# Editing an antibody Fv against a Pezizomycotina CoA-binding domain-containing protein

Target sequence: METAIRTFFANPRFAVVGASSDTAKYGYKVFAWYLSHGLPVTGINPKTPTILEQQTVPGLDSLEAPSETSVSIITPPAITLKTVERAKELGIKVVWCQPGSENEEVLQFAKNNGITCIANGACVLVDGENGLKLAGRDWKL

Starting Fv, each chain numbered sequentially: VH: EVQLVESGGGLVQPGGSLRLSCAASGFTISSYEMHWVRQAPGKGLEWVAAILPPLGETYYADSVKGRFTISADTSKNTAYLQMNSLRAEDTAVYYCSRINMLGSDDVWGQGTLVTVSS VL: DIQMTQSPSSLSASVGDRVTITCRASQDIDGDLAWYQQKPGKAPKLLIYSTSYLQSGVPSRFSGSRSGTDFTLTISSLQPEDFATYYCQQYDSNPWTFGQGTKVEIK

Modelled complex:
């Protein structure tokens, strides 16, 4: 767990798949967490072009430097699987499945394809600041 | 085994107060949304309140705002519903439940009856 | 508040029947809709979340779909254990309201 979280926060960029403009949704809360900590983050939402006054992109294909991007995922497991499959193709090496976003299929795919997958109840809202500390990374807030 | 057990229900007069408890075992409540849902005799389900991790934001149905308070004590792995200024229309079986952040993986208690009557 | 209107309020059906239950939201809820099953004297049980995703352990005869603000629960071939009351719930905006329920009875 700690090694995977350190790897996650070692990348210079972040993305949130399942970002949301609804303040009661965890896709909002996770995206807001990155922004409030001054971390470079891209919100990914296929329908909503602006969230928290930040321009979003519709999918992982629009990321500037995918191999240097760590991805937080807040989507049902069937969508998470498709997301991690695409992440492999783009050279994304580490993902964080928020609670409820993974199933055994997702975990097995990540393992078989060398993608580091933080999962099993880990939440960036809980472990994120300690993770930044473990990676020796400065943050605002 | 994953389990929720409600307690604290009973008979109370209008204007009175009760505190319901929802004791969790087999999982840590700080990782889940905790909800209270009630069902009046012979009626449908009514969502009452929720407390969302990790910041502990609380949300309430309009019918209970200002009278009910949801809380959680992670050291006791227990959620609570403090019910004040009770009315006859609050008479119901009160269920606690958990769900994950995606709205799945539900667990429910068996409910505790609250009767508000003179 | 978002109101969820279920129809029908009750229905009678035989084992093996295809059953559909509709829930209409009073405004757009972006697919944030769950279906619950409740048997007499028991707590509810989640069947479907996010419009169409089955909760683990729920039989594949249950499915969910959406057209605009109209949501449908379908049971493709009704089984004896499926006689129950069904509720939709939106969780798009607080308060997270339930529909009035649909009772499915033996014909």
């Amino acid at each position: 767990m700690e090694t995977a979280i350190r790897t996650f926060f070692a990348n210079p960029r972040f993305a949130v798949v399942g970002a949301s403009s609804d303040t009661a949704k965890y896709g909002y809360k996770v995206f807001a967490w990155y922004l409030s900590h001054g971390l470079p983050v891209t919100g990914i939402n296929p329908k909503t072009p602006t969230i928290l006054e930040q321009q979003t992109v519709p999918g992982l294909d629009s990321l500037e430097a995918p191999s240097e991007t760590s991805v937080s995922i807040i989507t049902p497991p069937a969508i998470t699987l498709k997301t991690v499959e695409r992440a492999k193709e783009l050279g994304i090496k580490v993902v964080w499945c928020q609670p409820g976003s993974e199933n055994e299929e997702v975990l097995q795919f990540a393992k078989n394809n060398g993608i580091t997958c933080i999962a099993n109840g880990a939440c960036v809202l809980v472990d994120g600041e300690n993770g930044l500390k473990l990676a020796g990374r400065d943050w605002k807030l | 085994e994953v389990q929720l057990v409600e307690s604290g229900g009973g008979l109370v007069q209008p204007g009175g107060s009760l505190r319901l408890s929802c004791a969790a075992s087999g999982f840590t409540i700080s990782s889940y949304e905790m909800h209270w849902v009630r069902q009046a005799p012979g009626k449908g389900l009514e969502w009452v309140a929720a407390i969302l991790p990790p910041l502990g934001e609380t949300y309430y149905a309009d019918s209970v705002k200002g009278r009910f308070t949801i809380s959680a004590d992670t050291s006791k792995n227990t959620a609570y519903l403090q019910m004040n200024s009770l009315r006859a229309e609050d008479t119901a079986v009160y269920y606690c439940s958990r769900i994950n952040m995606l709205g799945s993986d539900d667990v429910w208690g068996q409910g505790t009856l609250v009767t508000v009557s003179s | 508040d978002i109101q969820m209107t279920q129809s029908p309020s009750s229905l009678s059906a035989s084992v093996g029947d295809r059953v559909t239950i509709t829930c209409r939201a009073s405004q757009d809820i972006d697919g944030d809709l769950a279906w619950y099953q409740q048997k007499p004297g028991k707590a509810p049980k989640l069947l479907i979340y996010s419009t169409s995703y089955l909760q683990s352990g729920v039989p594949s005869r249950f499915s969910g779909s959406r057209s605009g603000t109209d949501f449908t629960l379908t049971i493709s071939s009704l089984q004896p254990e499926d006689f129950a009351t069904y509720y939709c719930q939106q969780y798009d905006s607080n308060p997270w309201t339930f529909g009035q329920g649909t009772k499915v009875e033996i014909k």

All structures and binding effects here were computed, and none was measured.

## Variant 1

H:p.Glu33Ala was predicted to underperform the baseline, the starting Fv, by far. (H: and L: mark the binder's heavy and light chains; unprefixed residues are the target's.) H:Glu33, in CDR-H1, had rested against Tyr26. Alanine left no reliable docking, perhaps because a methyl group cannot support that ring.

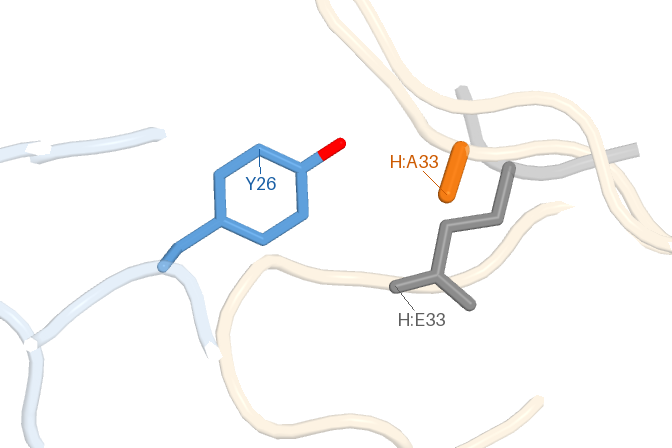
H:p.Glu33Ala beside Tyr26, with the old side chain gray, the new one orange and the target blue. Throughout, dashed lines are the polar contacts of just the one model drawn; a bond that most other predictions lack is treated as absent in the text.

## Variant 2

With H:p.Pro54Arg, the Fv was expected to bind much more weakly. This CDR-H2 proline had sat against Leu125 and Val126, a greasy helical patch that probably suits a charged side chain poorly. No dependable complex emerged.

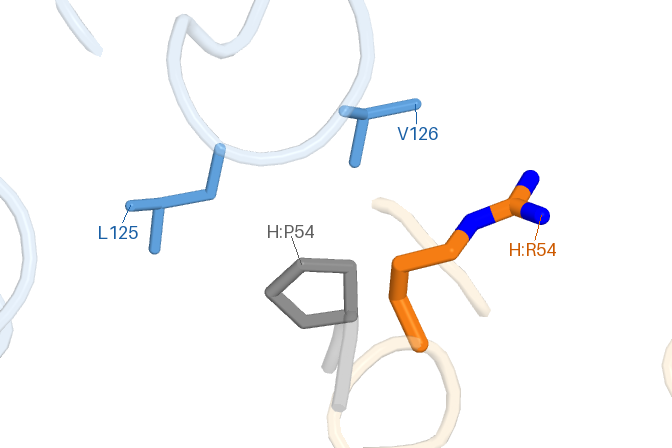
H:p.Pro54Arg with Leu125 and Val126.

## Variant 3

In H:p.Leu102Arg, modelled recognition of the target was far poorer. The CDR-H3 leucine had nestled among loop residues Ile74, Thr75, Pro76 and Gly100, none of which offers a countercharge. With arginine, the binder's placement was uncertain.

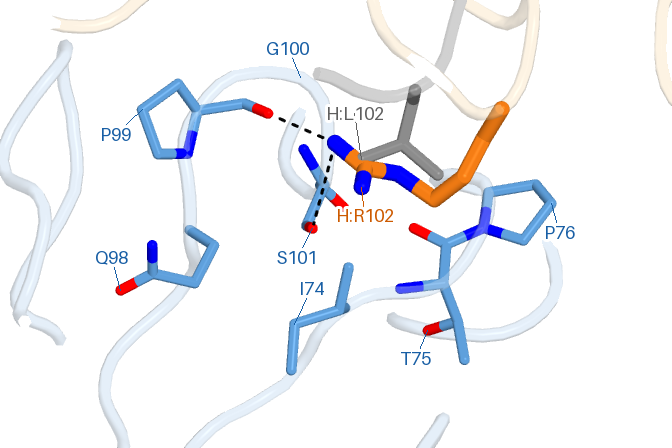
H:p.Leu102Arg near Ile74, Thr75, Pro76 and Gly100.

## Variant 4

H:p.Leu102Phe seemed to hurt predicted binding badly. Phenylalanine kept the position hydrophobic, yet gave no trustworthy docking. I would infer that the surface around Ile74 and Gly100 cares about shape as well as greasiness.

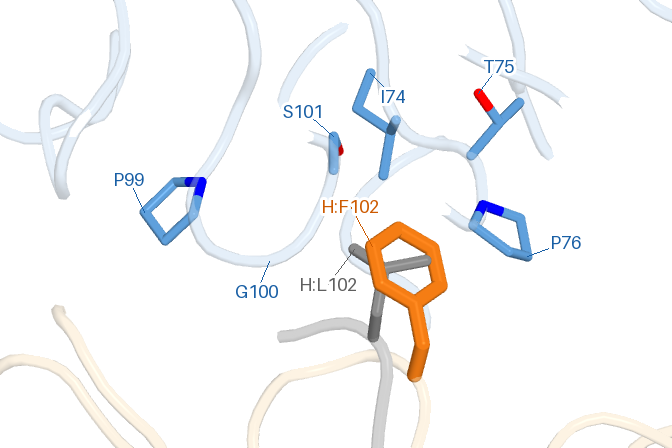
H:p.Leu102Phe near Ile74, Thr75, Pro76 and Gly100.

## Variant 5

Given H:p.Pro54Lys, computed binding dropped steeply. As with arginine, the binding mode was unresolved, again suggesting that a long cation is a poor partner for Leu125 and Val126.

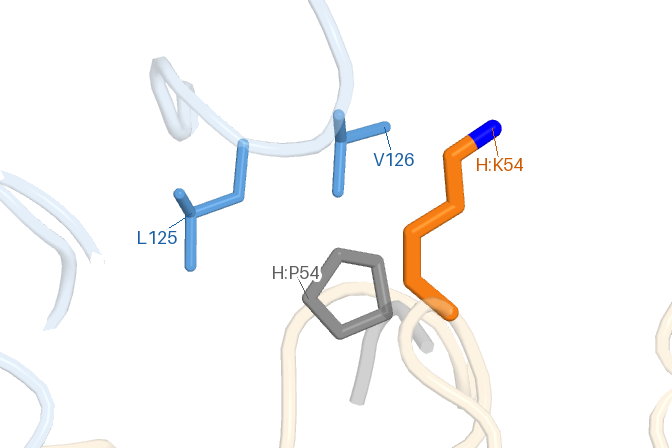
H:p.Pro54Lys with Leu125 and Val126.

## Variant 6

H:p.Leu102His plainly underperformed the baseline in the prediction. Histidine kept contact with Thr75 and Pro76 and hydrogen-bonded to the Gly100 backbone, but lost Ile74. The polar bond apparently did not repay the lost hydrophobic fit.

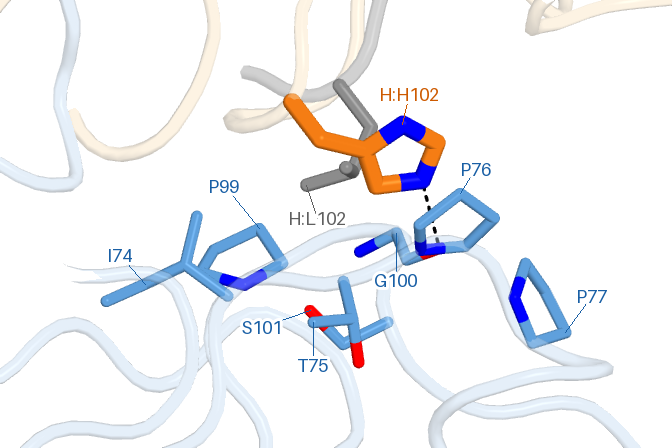
H:p.Leu102His near Ile74, Thr75, Pro76 and Gly100.

## Variant 7

The variant combining H:p.Leu55Phe, H:p.Ile99Val and L:p.Gly31Asp was predicted to bind tighter and became the baseline. These positions, in CDR-H2, CDR-H3 and CDR-L1 respectively, had no stable target contact before or after.

Elsewhere, L:Asp30 gained a salt bridge to Lys25, while L:Asp32 came near the like-charged Asp22. H:Glu57 lost its bridge to Lys29, and H:Met101 left Pro99. These shifts do not clearly explain the gain, and no single edit can be credited.

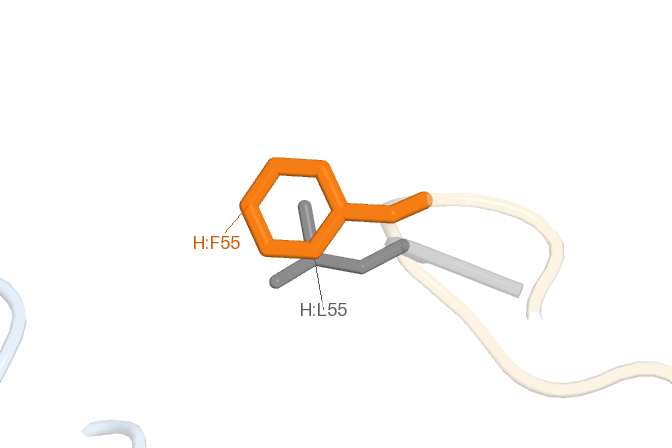
H:p.Leu55Phe, with no target residue near enough to draw.

## Variant 8

When H:p.Glu33Ala was made on the new baseline, predicted recognition was again far poorer. Here the glutamate had both lain against Tyr26 and hydrogen-bonded to it, whereas alanine only grazed it.

H:Met101 gained contacts with Gln98 and Pro99, but H:Asn100 lost Pro99 and H:Leu102 lost Gly100. Both alanine results suggest that Tyr26 needs a partner with reach, ideally one that accepts a hydrogen bond.

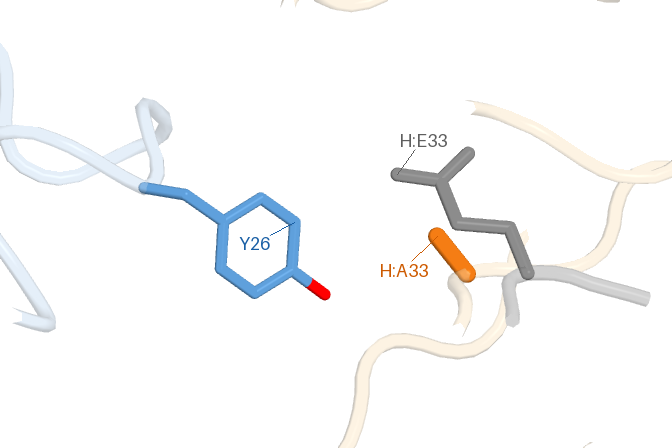
H:p.Glu33Ala beside Tyr26.

## Variant 9

Together, H:p.Ser30Thr, H:p.Leu102Pro and L:p.Tyr53Pro seemed to hurt modelled binding severely. H:Ser30 had only brushed Val126, H:Leu102 had met Ile74, Thr75 and Gly100, and L:Tyr53 in CDR-L2 had covered Pro76 and Ile79.

The variant could not be docked with confidence. The prolines removed sizeable side chains and may have distorted their loops, but the blame cannot be divided.

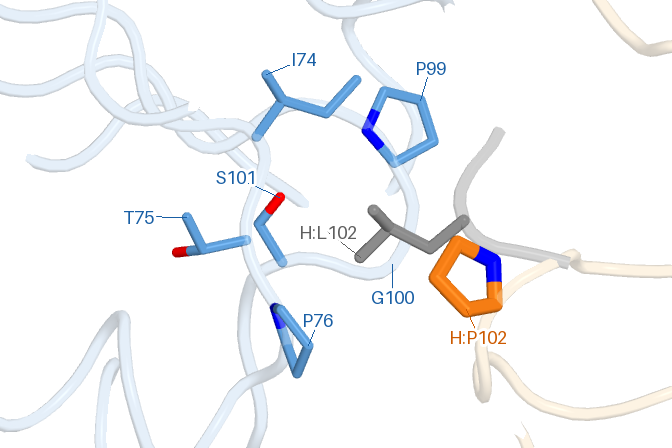
H:p.Leu102Pro, overlaid on the earlier design's pose, near Ile74, Thr75 and Gly100.

## Variant 10

With H:p.Pro53Glu, predicted binding stayed about level, and the edit was not kept. This CDR-H2 proline had been marginal against Tyr26, and glutamate made no lasting contact.

H:Tyr32 reached Gly121, and H:Phe55 reached Tyr26 and Lys29, while H:Pro54 lost Leu125 and L:Asp30 lost its salt bridge. Those changes may have roughly cancelled.

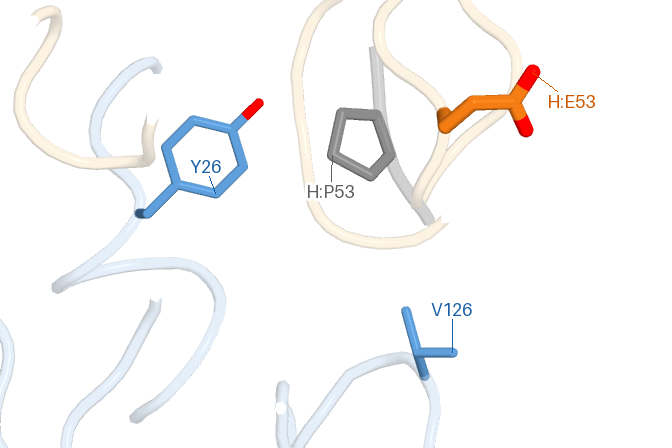
H:p.Pro53Glu near Tyr26 and Val126.

## Variant 11

H:p.Leu52Ile outperformed the baseline in the prediction and replaced it. Both isomers only skimmed Tyr26 from CDR-H2, so the benefit was probably indirect, with the β-branched side chain perhaps reseating nearby loops.

H:Tyr32 picked up Gly121, and H:Met101 added Val30 and Gln98. L:Asp30 gave up its bridge to Lys25, but L:Asp32 no longer crowded Asp22.

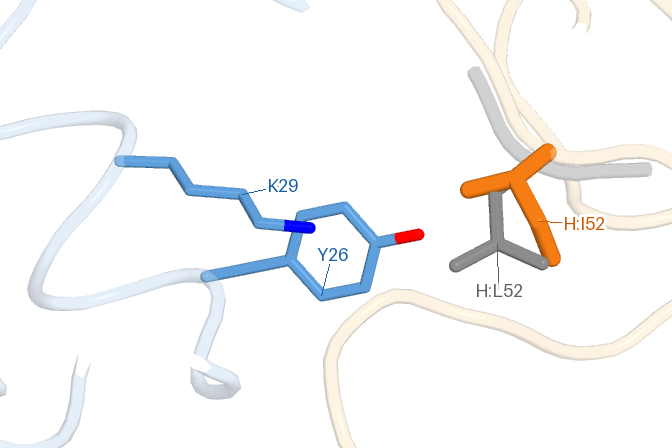
H:p.Leu52Ile near Tyr26 and Lys29.

## Variant 12

The L:p.Asp32Met variant was expected to bind more weakly. The CDR-L1 aspartate had formed a salt bridge with Lys25, which methionine could touch but not neutralize.

L:Asp30 took over the bridge, yet H:Tyr32 lost Gly121, and H:Met101 lost Val30 and its backbone hydrogen bond to Pro99. An acid at this particular position may help align the wider interface.

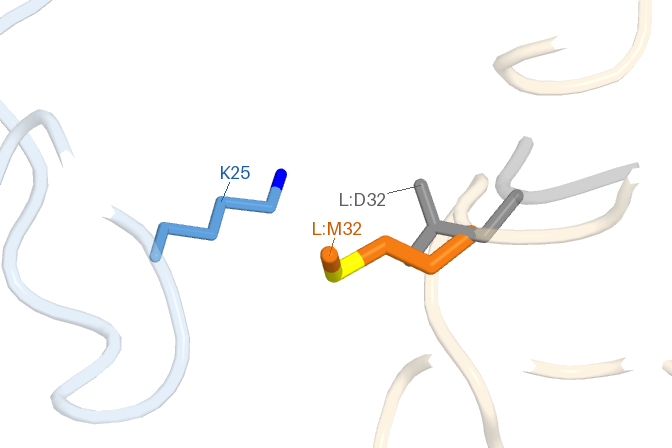
L:p.Asp32Met beside Lys25.

## Variant 13

In H:p.Asn100Thr, computed recognition was essentially intact, and the baseline stayed unchanged. The CDR-H3 asparagine had leaned on Pro99 and Gly100, and threonine retained only Gly100. Either small polar side chain appeared adequate against this loop.

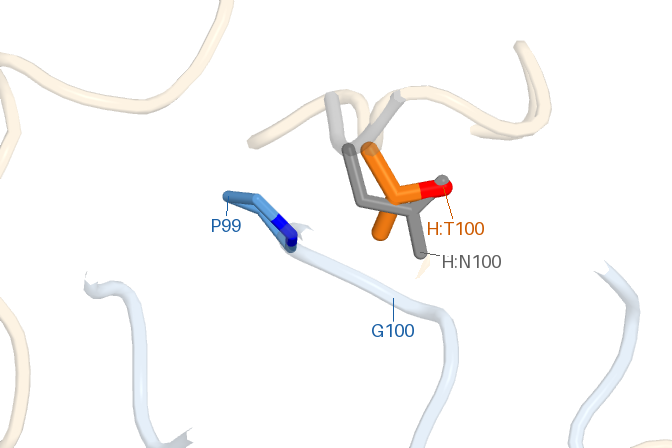
H:p.Asn100Thr with Pro99 and Gly100.

## Variant 14

H:p.Tyr32Phe seemed to hurt predicted binding greatly. The CDR-H1 tyrosine had lain against Pro99 and Gly121, whereas phenylalanine held no steady contact. The binder shifted, and H:Met101 lost Val30, Leu125 and its backbone bond to Pro99.

Only a hydroxyl was removed, so it presumably helped position the ring. No hydrogen bond from it to the target was seen, however, leaving the size of the loss unexplained.

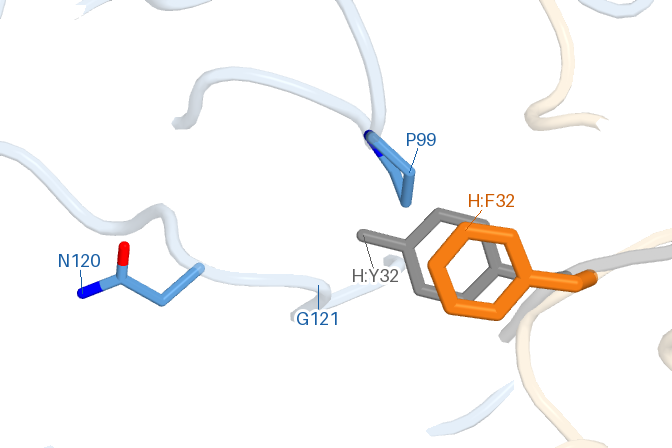
H:p.Tyr32Phe near Pro99, Asn120 and Gly121.

## Variant 15

Given H:p.Ser31Thr, H:p.Ile52Arg and H:p.Pro54Arg, modelled binding fell sharply. H:Ser31 had hydrogen-bonded to the Gly121 backbone, while threonine merely brushed Val126. H:Arg52 traded a faint Tyr26 contact for a bond to the Ala24 backbone, but put its positive charge near Lys29. H:Arg54 kept both Leu125 and Val126 and bonded to the Leu125 backbone, so arginine could physically fit there.

H:Phe55 gained contacts, but H:Tyr32 lost Pro99 and Gly121, and H:Glu33 lost its hydrogen bond to Tyr26. Repulsion and a disturbed CDR-H1 are plausible causes, though the edits cannot be separated.

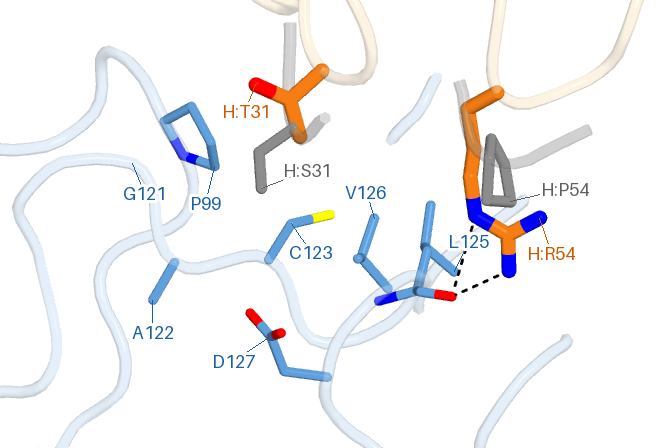
H:p.Pro54Arg and H:p.Ser31Thr near Gly121, Leu125 and Val126.

## Variant 16

H:p.Pro54Val was predicted to outperform the baseline and was carried forward. Valine preserved proline's contacts with Leu125 and Val126. Next door, H:Phe55 settled onto Lys29 and Leu125, and H:Met101 extended to Ile74.

Unlike arginine or lysine, valine is compact and nonpolar. It likely suited the patch while freeing the backbone enough for its neighbour to engage.

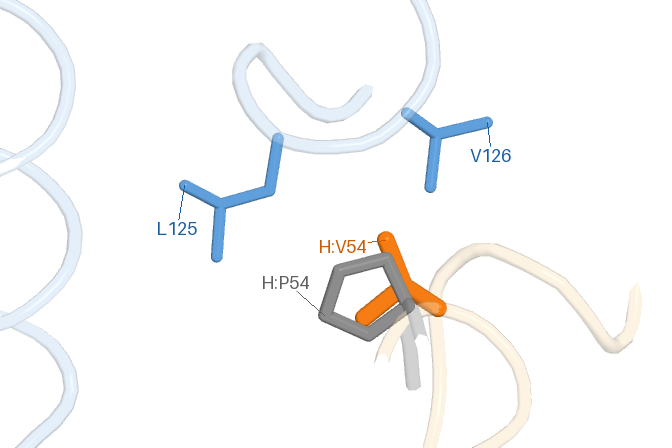
H:p.Pro54Val with Leu125 and Val126.

## Variant 17

With H:p.Ser31Arg, H:p.Phe55Leu and H:p.Leu102Gln, the Fv was expected to bind far more weakly. H:Arg31 kept the Gly121 hydrogen bond, lay against Gly121 and Val126, and formed a salt bridge with Asp127. H:Leu55 held Lys29 but lost Leu125. H:Gln102 bonded to the Thr75 backbone and touched Pro76, giving up Ile74 and Gly100.

H:Glu57 regained its bridge to Lys29, but H:Tyr32 lost Gly121 and H:Met101 lost Val30 and Ile74. The added polar bonds apparently could not offset the lost packing, though no edit was isolated.

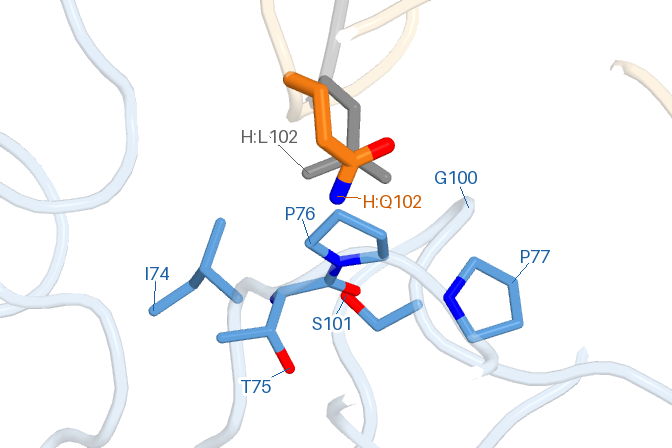
H:p.Leu102Gln near Ile74, Thr75, Pro76 and Gly100.

## What the target wants from a binder

The best design was variant 16, carrying H:p.Leu52Ile, H:p.Pro54Val, H:p.Leu55Phe, H:p.Ile99Val and L:p.Gly31Asp. It was predicted to bind far better than the starting Fv, with a confidently modelled interface.

Its sequence: VH: EVQLVESGGGLVQPGGSLRLSCAASGFTISSYEMHWVRQAPGKGLEWVAAIIPVFGETYYADSVKGRFTISADTSKNTAYLQMNSLRAEDTAVYYCSRVNMLGSDDVWGQGTLVTVSS VL: DIQMTQSPSSLSASVGDRVTITCRASQDIDDDLAWYQQKPGKAPKLLIYSTSYLQSGVPSRFSGSRSGTDFTLTISSLQPEDFATYYCQQYDSNPWTFGQGTKVEIK

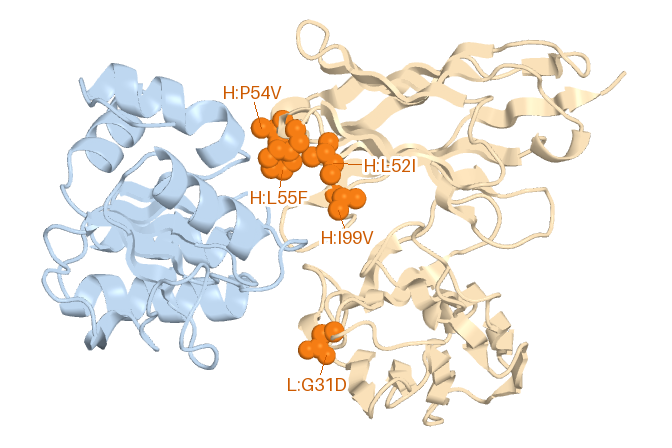
The whole final complex, with the target pale blue, the binder pale orange and side chains differing from the start as orange spheres.

The predictions favor a mostly hydrophobic centre with closely fitted side chains. Leucine at H:102 suited the Ile74, Thr75 and Gly100 surface better than any replacement tried. Compact, nonpolar H:Val54 suited Leu125 and Val126, with H:Phe55 alongside on Lys29 and Leu125. H:Met101 spanned Tyr26, Val30, Ile74, Gln98, Pro99 and Leu125, although it was never edited itself. Isoleucine was preferred to leucine at H:52, probably for indirect reasons.

Around that centre, the predictions favor H:Glu33 for Tyr26, H:Tyr32 with its hydroxyl for Pro99 and Gly121, and an acid at L:32 for Lys25. H:Ser31 and L:Tyr53 also made contacts, but were changed only in combinations. H:53 tolerated glutamate, and H:100 tolerated threonine.

The edits to avoid, by these predictions, are long cations at H:54, charged or aromatic replacements at H:102, truncation of H:Glu33, and removal of the H:Tyr32 hydroxyl or the L:Asp32 charge. New hydrogen bonds and salt bridges did not rescue variants that gave up the central packing.